Designing a two-helix minibinder against ribosomal protein bL12

A methionine sits exposed on this target, between a loop and a run of lysines, and both helices of the binder reach it. Oily side chains with charged ones around them set the theme of the whole site. The target is the large ribosomal subunit protein bL12 from Bacillota, part of the ribosomal stalk that helps recruit translation factors.

Target sequence: MASEKVTSILEEIKGLSVIELFDLEKAIEEEFGVSAAAVAVSAGAGAGAGAAAAEQTEFTVMLKSFGDSKMGVIKAVKDVLGMGLKEAKELVEKAPVALKENVSKEEADALVAKLADCGGEIEVK
Starting binder, 63 residues: SRERARAIVAVLRDLRTARVMMEEFEEEVRRGRMSEREQREDRRVLEEMERELENALAELLSQ

Backbone model:
Amino acid sequence: MASEKVTSILEEIKGLSVIELFDLEKAIEEEFGVSAAAVAVSAGAGAGAGAAAAEQTEFTVMLKSFGDSKMGVIKAVKDVLGMGLKEAKELVEKAPVALKENVSKEEADALVAKLADCGGEIEVK
Amino acid sequence: SRERARAIVAVLRDLRTARVMMEEFEEEVRRGRMSEREQREDRRVLEEMERELENALAELLSQ
């Protein structure tokens, strides 16, 4: 049964500033000994640029999963790729999906670096 | 439980990100960089995402 206490807590949370919300996140993490992971692990070390027998010159940056940070990934995709908010949301919801195709190794590496902290799983093919 | 707490933290983090995005949106509107159609569309999407996060949080708190 949803209690009036739960409803009151939700109203309080809605009223928190960004800073206060961050403090709440940290407090819960400390109290329960948990941390939500937000790492683009598969995009970091070992990204497979140039794995082909011949030198590969065109690459695709894939979003494999948004993980536990759907909003962080949407914001990063919007900001880094310069697309509209609705388009970014729809793209991220389609994961696994290509974020950018037919880019140079340098461009792919730059995108991986810019997206490294978004919380999603990034792959270069 | 730790699983419930982890889920709550993840939703709170997403809610914080959504609020940052709303603040950035309001700044873009103030600078006159958005058409009225873009403003309506983006506001609708931001509000929808925030509502989804609030509903997820409510469900977690009610477990």

The methionine is target Met71. In the starting model, Asp14 and Thr17 from the binder's helix 1 and Met49 and Leu53 from its helix 2 all touch it. Helix 1 also runs along target Leu21, Glu25, Ile28 and Phe32, while helix 2 covers target Leu10, Lys14, Leu85 and Lys86. Every structure and outcome here is computed by a prediction model; none has been tested at the bench. Each variant below changes the reference, meaning the best design so far, and replaces it only if it is predicted to be better.

Q: Binder residues 14 and 18 both sit on helix 1, one turn apart. What does D14N/A18V do to the starting design?
A: Computed binding goes up, and this variant becomes the reference. Asp14 hydrogen-bonds to the backbone of target Met71; Asn14 does so to the backbone of Asp68, Lys70 and Met71, and still packs against Ser69 and Met71. Ala18 hardly reaches Met71, whereas Val18 packs against it. A neutral amide near Asp68 and a larger oily side chain near Met71 may both help, but the two mutations come together, so neither can be credited alone.

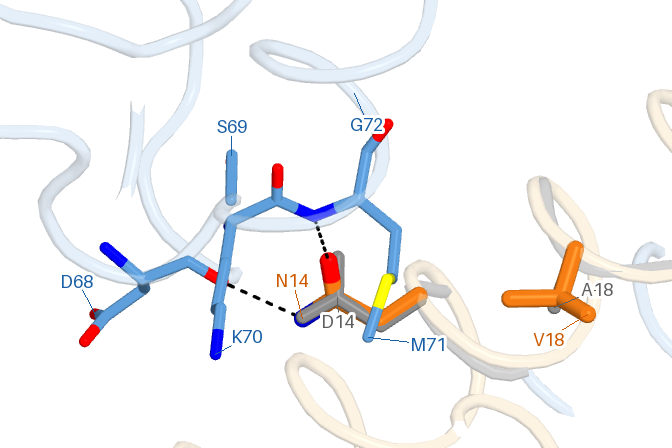
Close-up of D14N/A18V, with the old side chains gray, the new ones orange and target residues Asp68, Ser69, Lys70, Met71 and Gly72 blue. The close-ups each come from a single predicted structure, whose polar contacts are dashed; the text goes by what most predictions agree on, which may be fewer bonds.

Q: Asn14 now faces the target loop around Asp68. What if it becomes threonine, N14T?
A: This is strongly disfavored by the calculation, and the reference stays. The model no longer places the binder with any confidence, so there are no new contacts to read. What is at stake is Asn14's set of hydrogen bonds to the backbone of target Asp68, Lys70 and Met71. Threonine is polar but shorter, and probably cannot replace them.

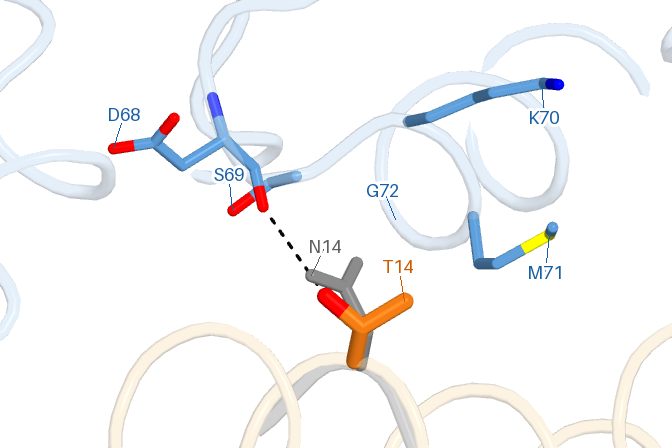
Close-up of N14T, with target residues Asp68, Ser69, Lys70, Met71 and Gly72.

Q: Glu54 lies on helix 2. What follows from trimming it to alanine, E54A?
A: Predicted affinity hardly moves, and the reference is kept. Glu54 packs against target Lys14; Ala54 loses that and only grazes Leu10. Elsewhere, Arg13 lets go of target Ala36 and Ala58 of Leu10. The glutamate's contact with Lys14 therefore seems to add little, despite the opposite charges.

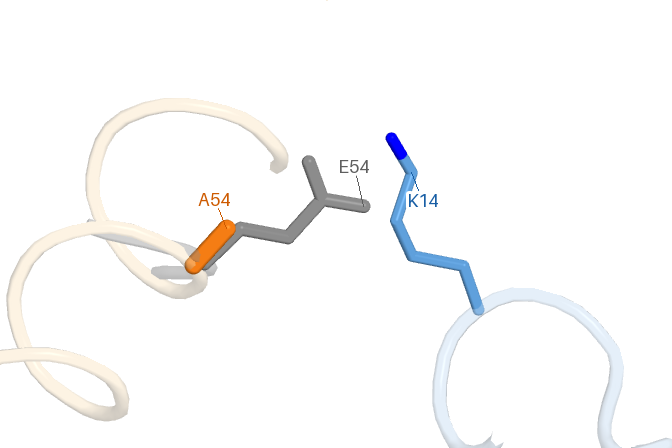
Close-up of E54A, with target residue Lys14.

Q: Met49 is also on helix 2. How does an aromatic ring do there, in M49F?
A: It is predicted to be harmless, with no real gain, so the reference does not change. Met49 touches target Met71, Leu85 and Lys89. Phe49 keeps Met71 and Lys89 but swaps Leu85 for Ile74, and Val45 loses its packing on Lys86. One oily contact replaces another, which may be why the result is level.

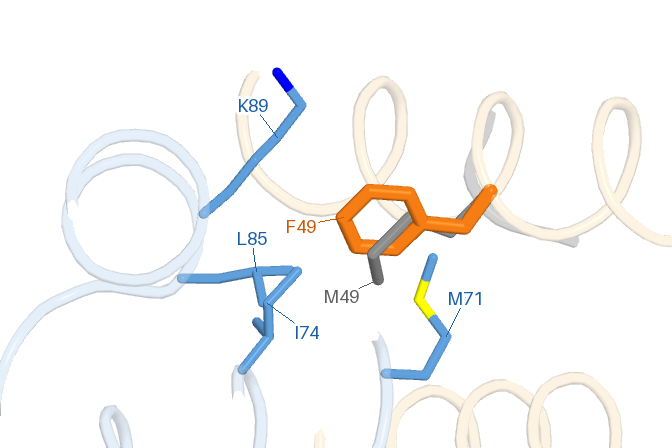
Close-up of M49F, with target residues Met71, Ile74, Leu85 and Lys89.

Q: Met21 is on helix 1. What happens when it becomes arginine, M21R?
A: The mutation is predicted to be very harmful, and the reference stands. Met21 packs against target Lys75, but with Arg21 the model finds no dependable placement for the binder. A positive charge set beside a lysine is likely to be repelled.

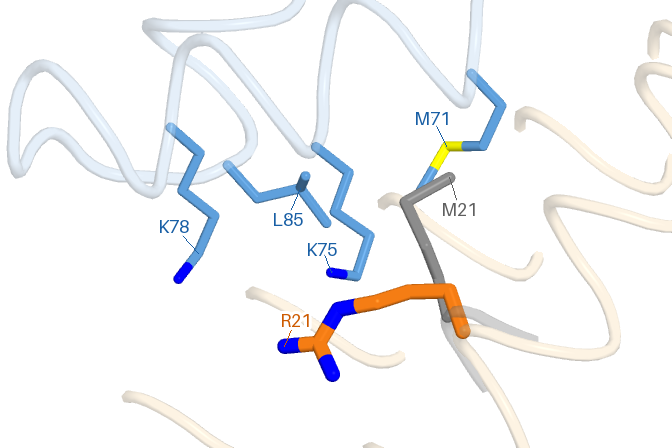
Close-up of M21R, with target residues Met71, Lys75, Lys78 and Leu85.

Q: I8V/E52K changes one residue on each helix. What do the two mutations do together?
A: Computed binding stays about level, and the variant is not carried forward. Residue 8 makes only slight contact with target Ile28 as isoleucine or valine. Glu52 brushes Lys70 and Met71, and Lys52 settles on nothing. Asn14 also loses its packing on Ser69. Both positions look peripheral, though a paired test cannot rule out effects that cancel.

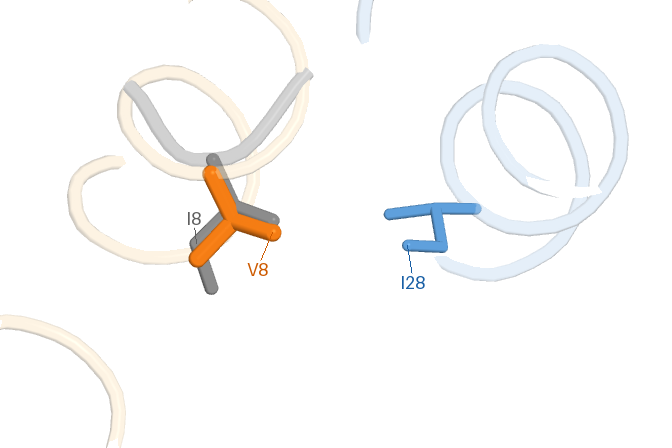
Close-up of I8V/E52K, with target residue Ile28.

Q: Arg19 is on helix 1. What does tryptophan do in its place, R19W?
A: The modelled interaction gets stronger, and this variant is the new reference. Arg19 hydrogen-bonds to the backbone of target Lys14 and Leu16 and packs against Lys14 and Leu21. Trp19 gives up those hydrogen bonds but packs against Lys14, Leu16, Ser17, Val18 and Leu21. Arg13 loses its contacts with Ala36, while Leu12 gains Leu21. A broad aromatic side chain probably suits this largely oily patch better than a charged one.

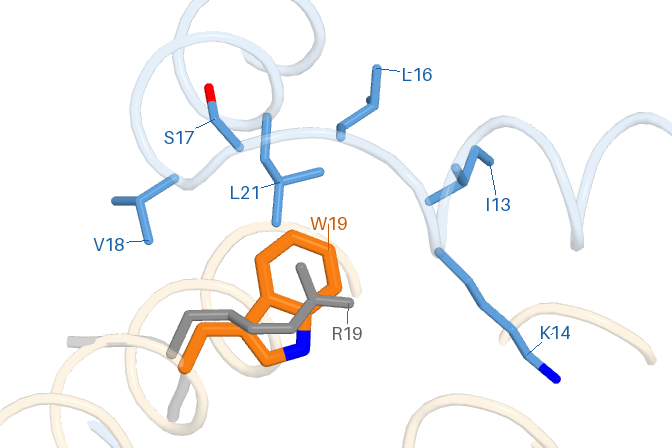
Close-up of R19W, with target residues Ile13, Lys14, Leu16, Ser17, Val18 and Leu21.

Q: Glu41 is near the start of helix 2. What if its charge is removed with isoleucine, E41I?
A: The calculation sees no clear difference, and the reference remains. Glu41 forms a salt bridge with target Lys86 and packs against it; Ile41 keeps only the packing. The salt bridge appears to be worth little here, perhaps because the oily contact makes up for it.

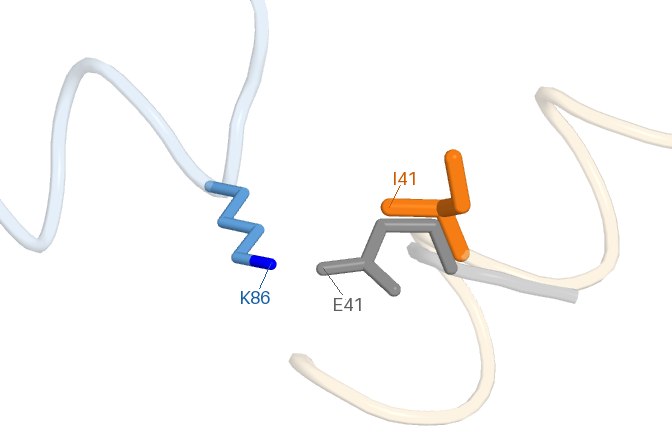
Close-up of E41I, with target residue Lys86.

Q: Residue 54 comes up again, this time as proline. How does E54P fare?
A: Predicted affinity is lower, so the reference is kept. Pro54 still packs against target Lys14 but loses Glu54's salt bridge, while Leu12 gains Ile13 and Met49 gains Ile74. Alanine at this position also gives up the glutamate's charge, at no clear cost, so the likelier problem is proline itself, which fits poorly inside a helix.

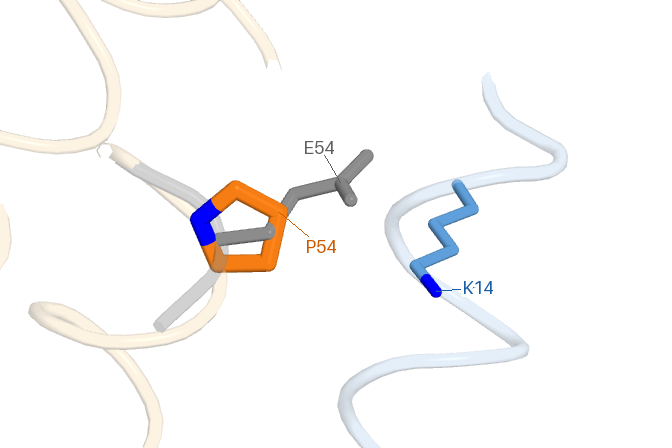
Close-up of E54P, with target residue Lys14.

Q: Ala5 sits at the beginning of helix 1. What does a glutamate do there, A5E?
A: Computed binding goes up by a large margin, and the variant becomes the reference. Both Ala5 and Glu5 pack against target Phe32. The one other change is a new salt bridge between Arg13 and target Glu25. These contacts do not explain so large a gain.

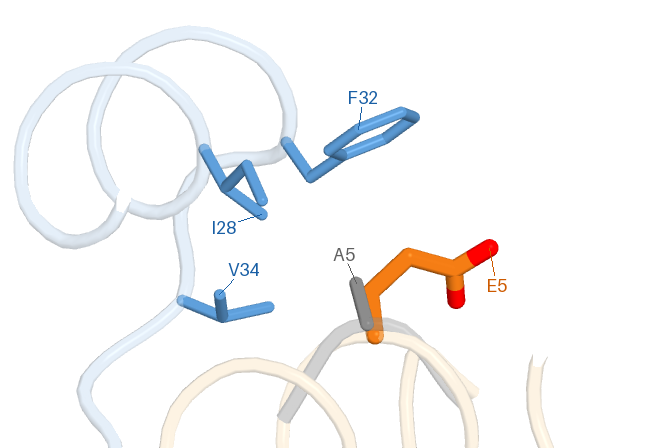
Close-up of A5E, with target residues Ile28, Phe32 and Val34.

Q: Leu46 lies on helix 2. Is there room for tryptophan, L46W?
A: The mutation is heavily disfavored by the calculation, and the reference holds. Leucine and tryptophan both pack against target Leu85, but with Trp46 in place two salt bridges vanish: Arg13 with Glu25, and Glu41 with Lys86. The side chain is probably too bulky for this spot.

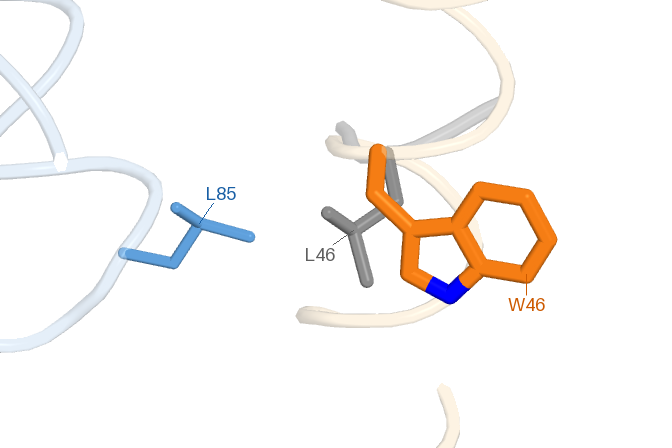
Close-up of L46W, with target residue Leu85.

Q: Met21 has been tried as arginine. What about a smaller oily residue, M21V?
A: The modelled interaction gets weaker, though the drop is smaller than with arginine, and the reference stays. Val21 still packs against target Lys75, but Leu53 loses Met71. Valine avoids the clash of charges yet is shorter than methionine, so it may fill the space less well.

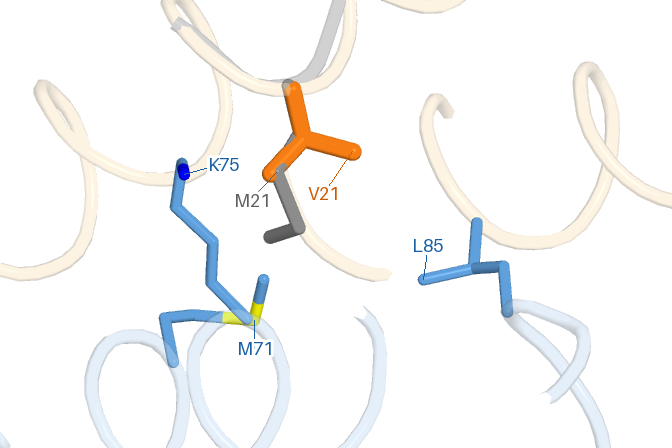
Close-up of M21V, with target residues Met71, Lys75 and Leu85.

Q: Does Trp19 still matter now that Glu5 is present? W19R puts the arginine back.
A: Predicted affinity falls, and the reference keeps its tryptophan. Arg19 hydrogen-bonds to the backbone of target Ile13 and Leu16 but packs only against Lys14, losing Leu16, Ser17, Val18 and Leu21. Val20 picks up Val18. As before, broad oily coverage seems to outweigh the hydrogen bonds.

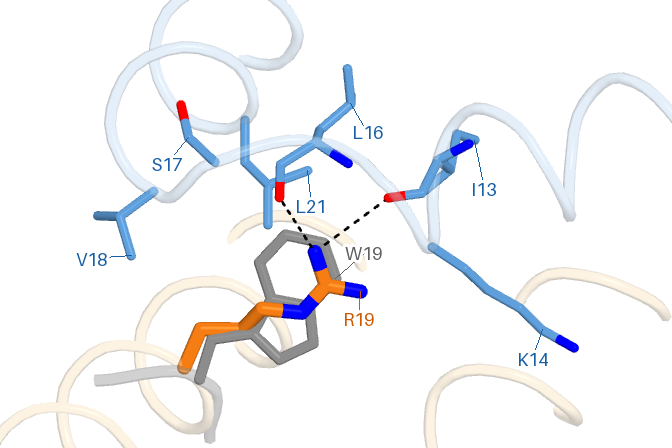
Close-up of W19R, with target residues Ile13, Lys14, Leu16, Ser17, Val18 and Leu21.

Q: Leu12 is on helix 1. Would a larger ring help, L12F?
A: It is predicted to be harmful, and the reference is unchanged. Leu12 packs against target Leu21 and Leu24; Phe12 touches those plus Ile13, Glu25 and Ile28. Its neighbors pay, however: Arg16 loses Val18 and its salt bridge with Glu25, and Val9 trades Ile28 for Val34. The extra size probably disturbs a well-packed area.

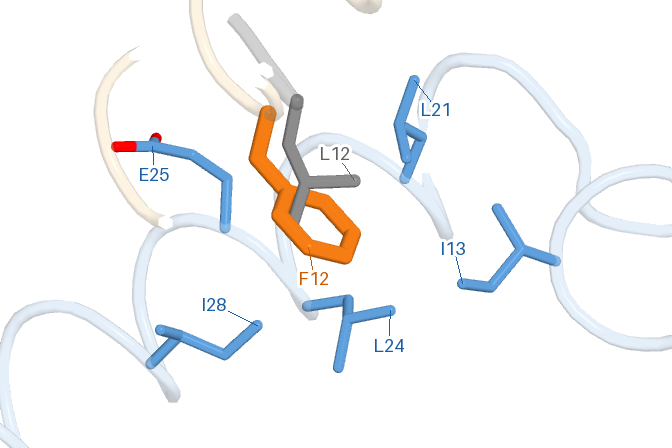
Close-up of L12F, with target residues Ile13, Leu21, Leu24, Glu25 and Ile28.

Q: Ala58 is toward the end of helix 2. What does a glutamate do here, A58E?
A: It changes the prediction very little, and the reference carries on. Ala58 only skims target Val6 and Leu10, while Glu58 packs against Leu10. Arg13 loses its salt bridge with Glu25. A charge beside an oily residue offers no obvious benefit, and here none appears.

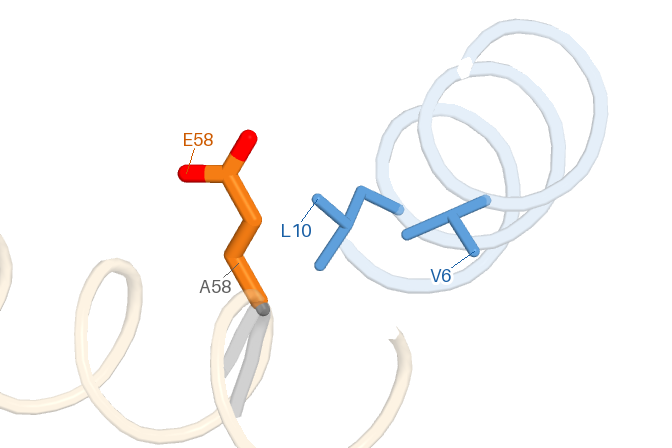
Close-up of A58E, with target residues Val6 and Leu10.

Q: Leu15 is on helix 1. What if most of its side chain is removed, L15A?
A: Computed binding drops sharply, and the reference is retained. Leu15 packs against target Leu21, which Ala15 scarcely reaches. Trp19 loses Val18, Met49 loses Leu85 and Leu61 loses Leu10. Glu52 gains salt bridges with Lys70 and Lys89, but they do not rescue the variant. The small side chain probably leaves a gap.

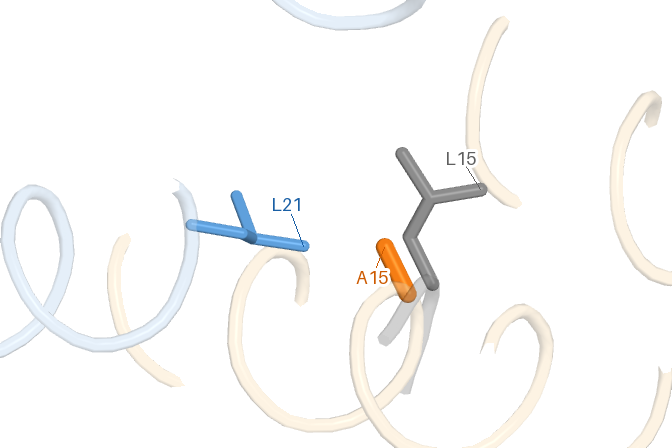
Close-up of L15A, with target residue Leu21.

Q: Val9 is on helix 1. Does a slightly longer side chain help, V9L?
A: Predicted affinity is essentially unchanged, so the reference stays. Val9 packs against target Ile28 and Glu29. Leu9 keeps Glu29, loses Ile28, and adds Glu25, Val34 and Ser35. The two similar oily residues appear interchangeable.

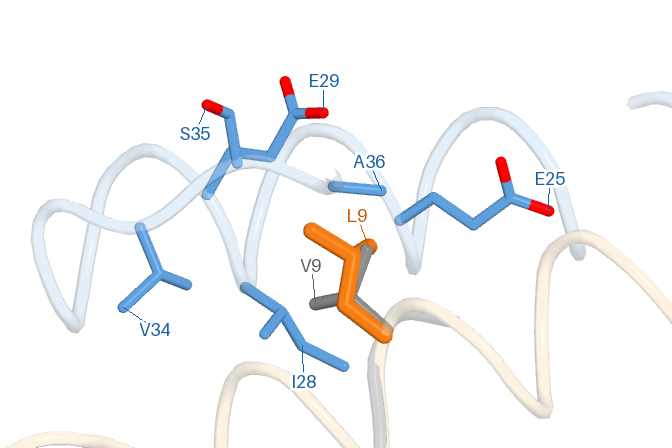
Close-up of V9L, with target residues Glu25, Ile28, Glu29, Val34, Ser35 and Ala36.

The best design overall is therefore the starting binder with A5E, D14N, A18V and R19W, and its computed binding is far better than the start's.

Final binder: SRERERAIVAVLRNLRTVWVMMEEFEEEVRRGRMSEREQREDRRVLEEMERELENALAELLSQ

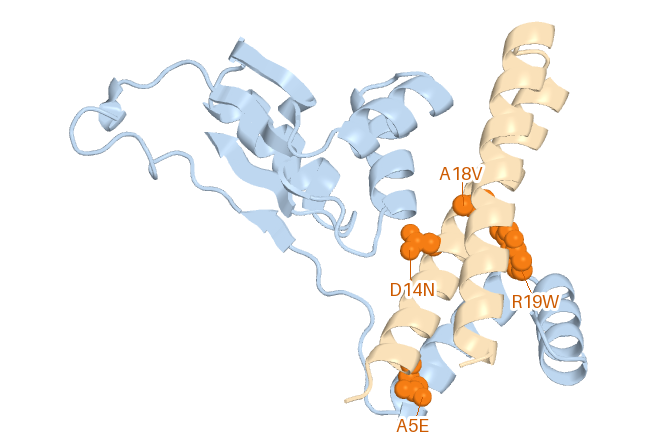
The whole final complex, with the target pale blue, the binder pale orange and the side chains that differ from the start shown as orange spheres.

What does this target want from a binder? The predictions favor a helix 1 that does most of the work. Position 19 wants a broad aromatic side chain over target Leu16, Val18 and Leu21, a preference seen in both directions. Positions 12 and 15 want leucine near Leu21: phenylalanine is worse at 12, and alanine much worse at 15. Position 21 wants methionine beside Lys75; valine is weaker, and arginine should be avoided. Position 14 wants a side chain that can hydrogen-bond to the loop backbone near Met71. Asparagine does this and threonine fails, but asparagine's edge over aspartate is unproven because it arrived together with Val18. Glutamate at position 5 is strongly favored, for reasons the contacts leave open.

On helix 2, position 46 wants leucine against Leu85, not tryptophan. Positions 41, 49 and 58 tolerate the changes tried, as does position 9 on helix 1. Position 54 accepts alanine but not proline. In short, the predictions favor well-fitted oily side chains along the center, no added positive charge beside Lys75, and no proline within the helix. They also warn that a larger side chain can touch more of the target and still bind less well in the model.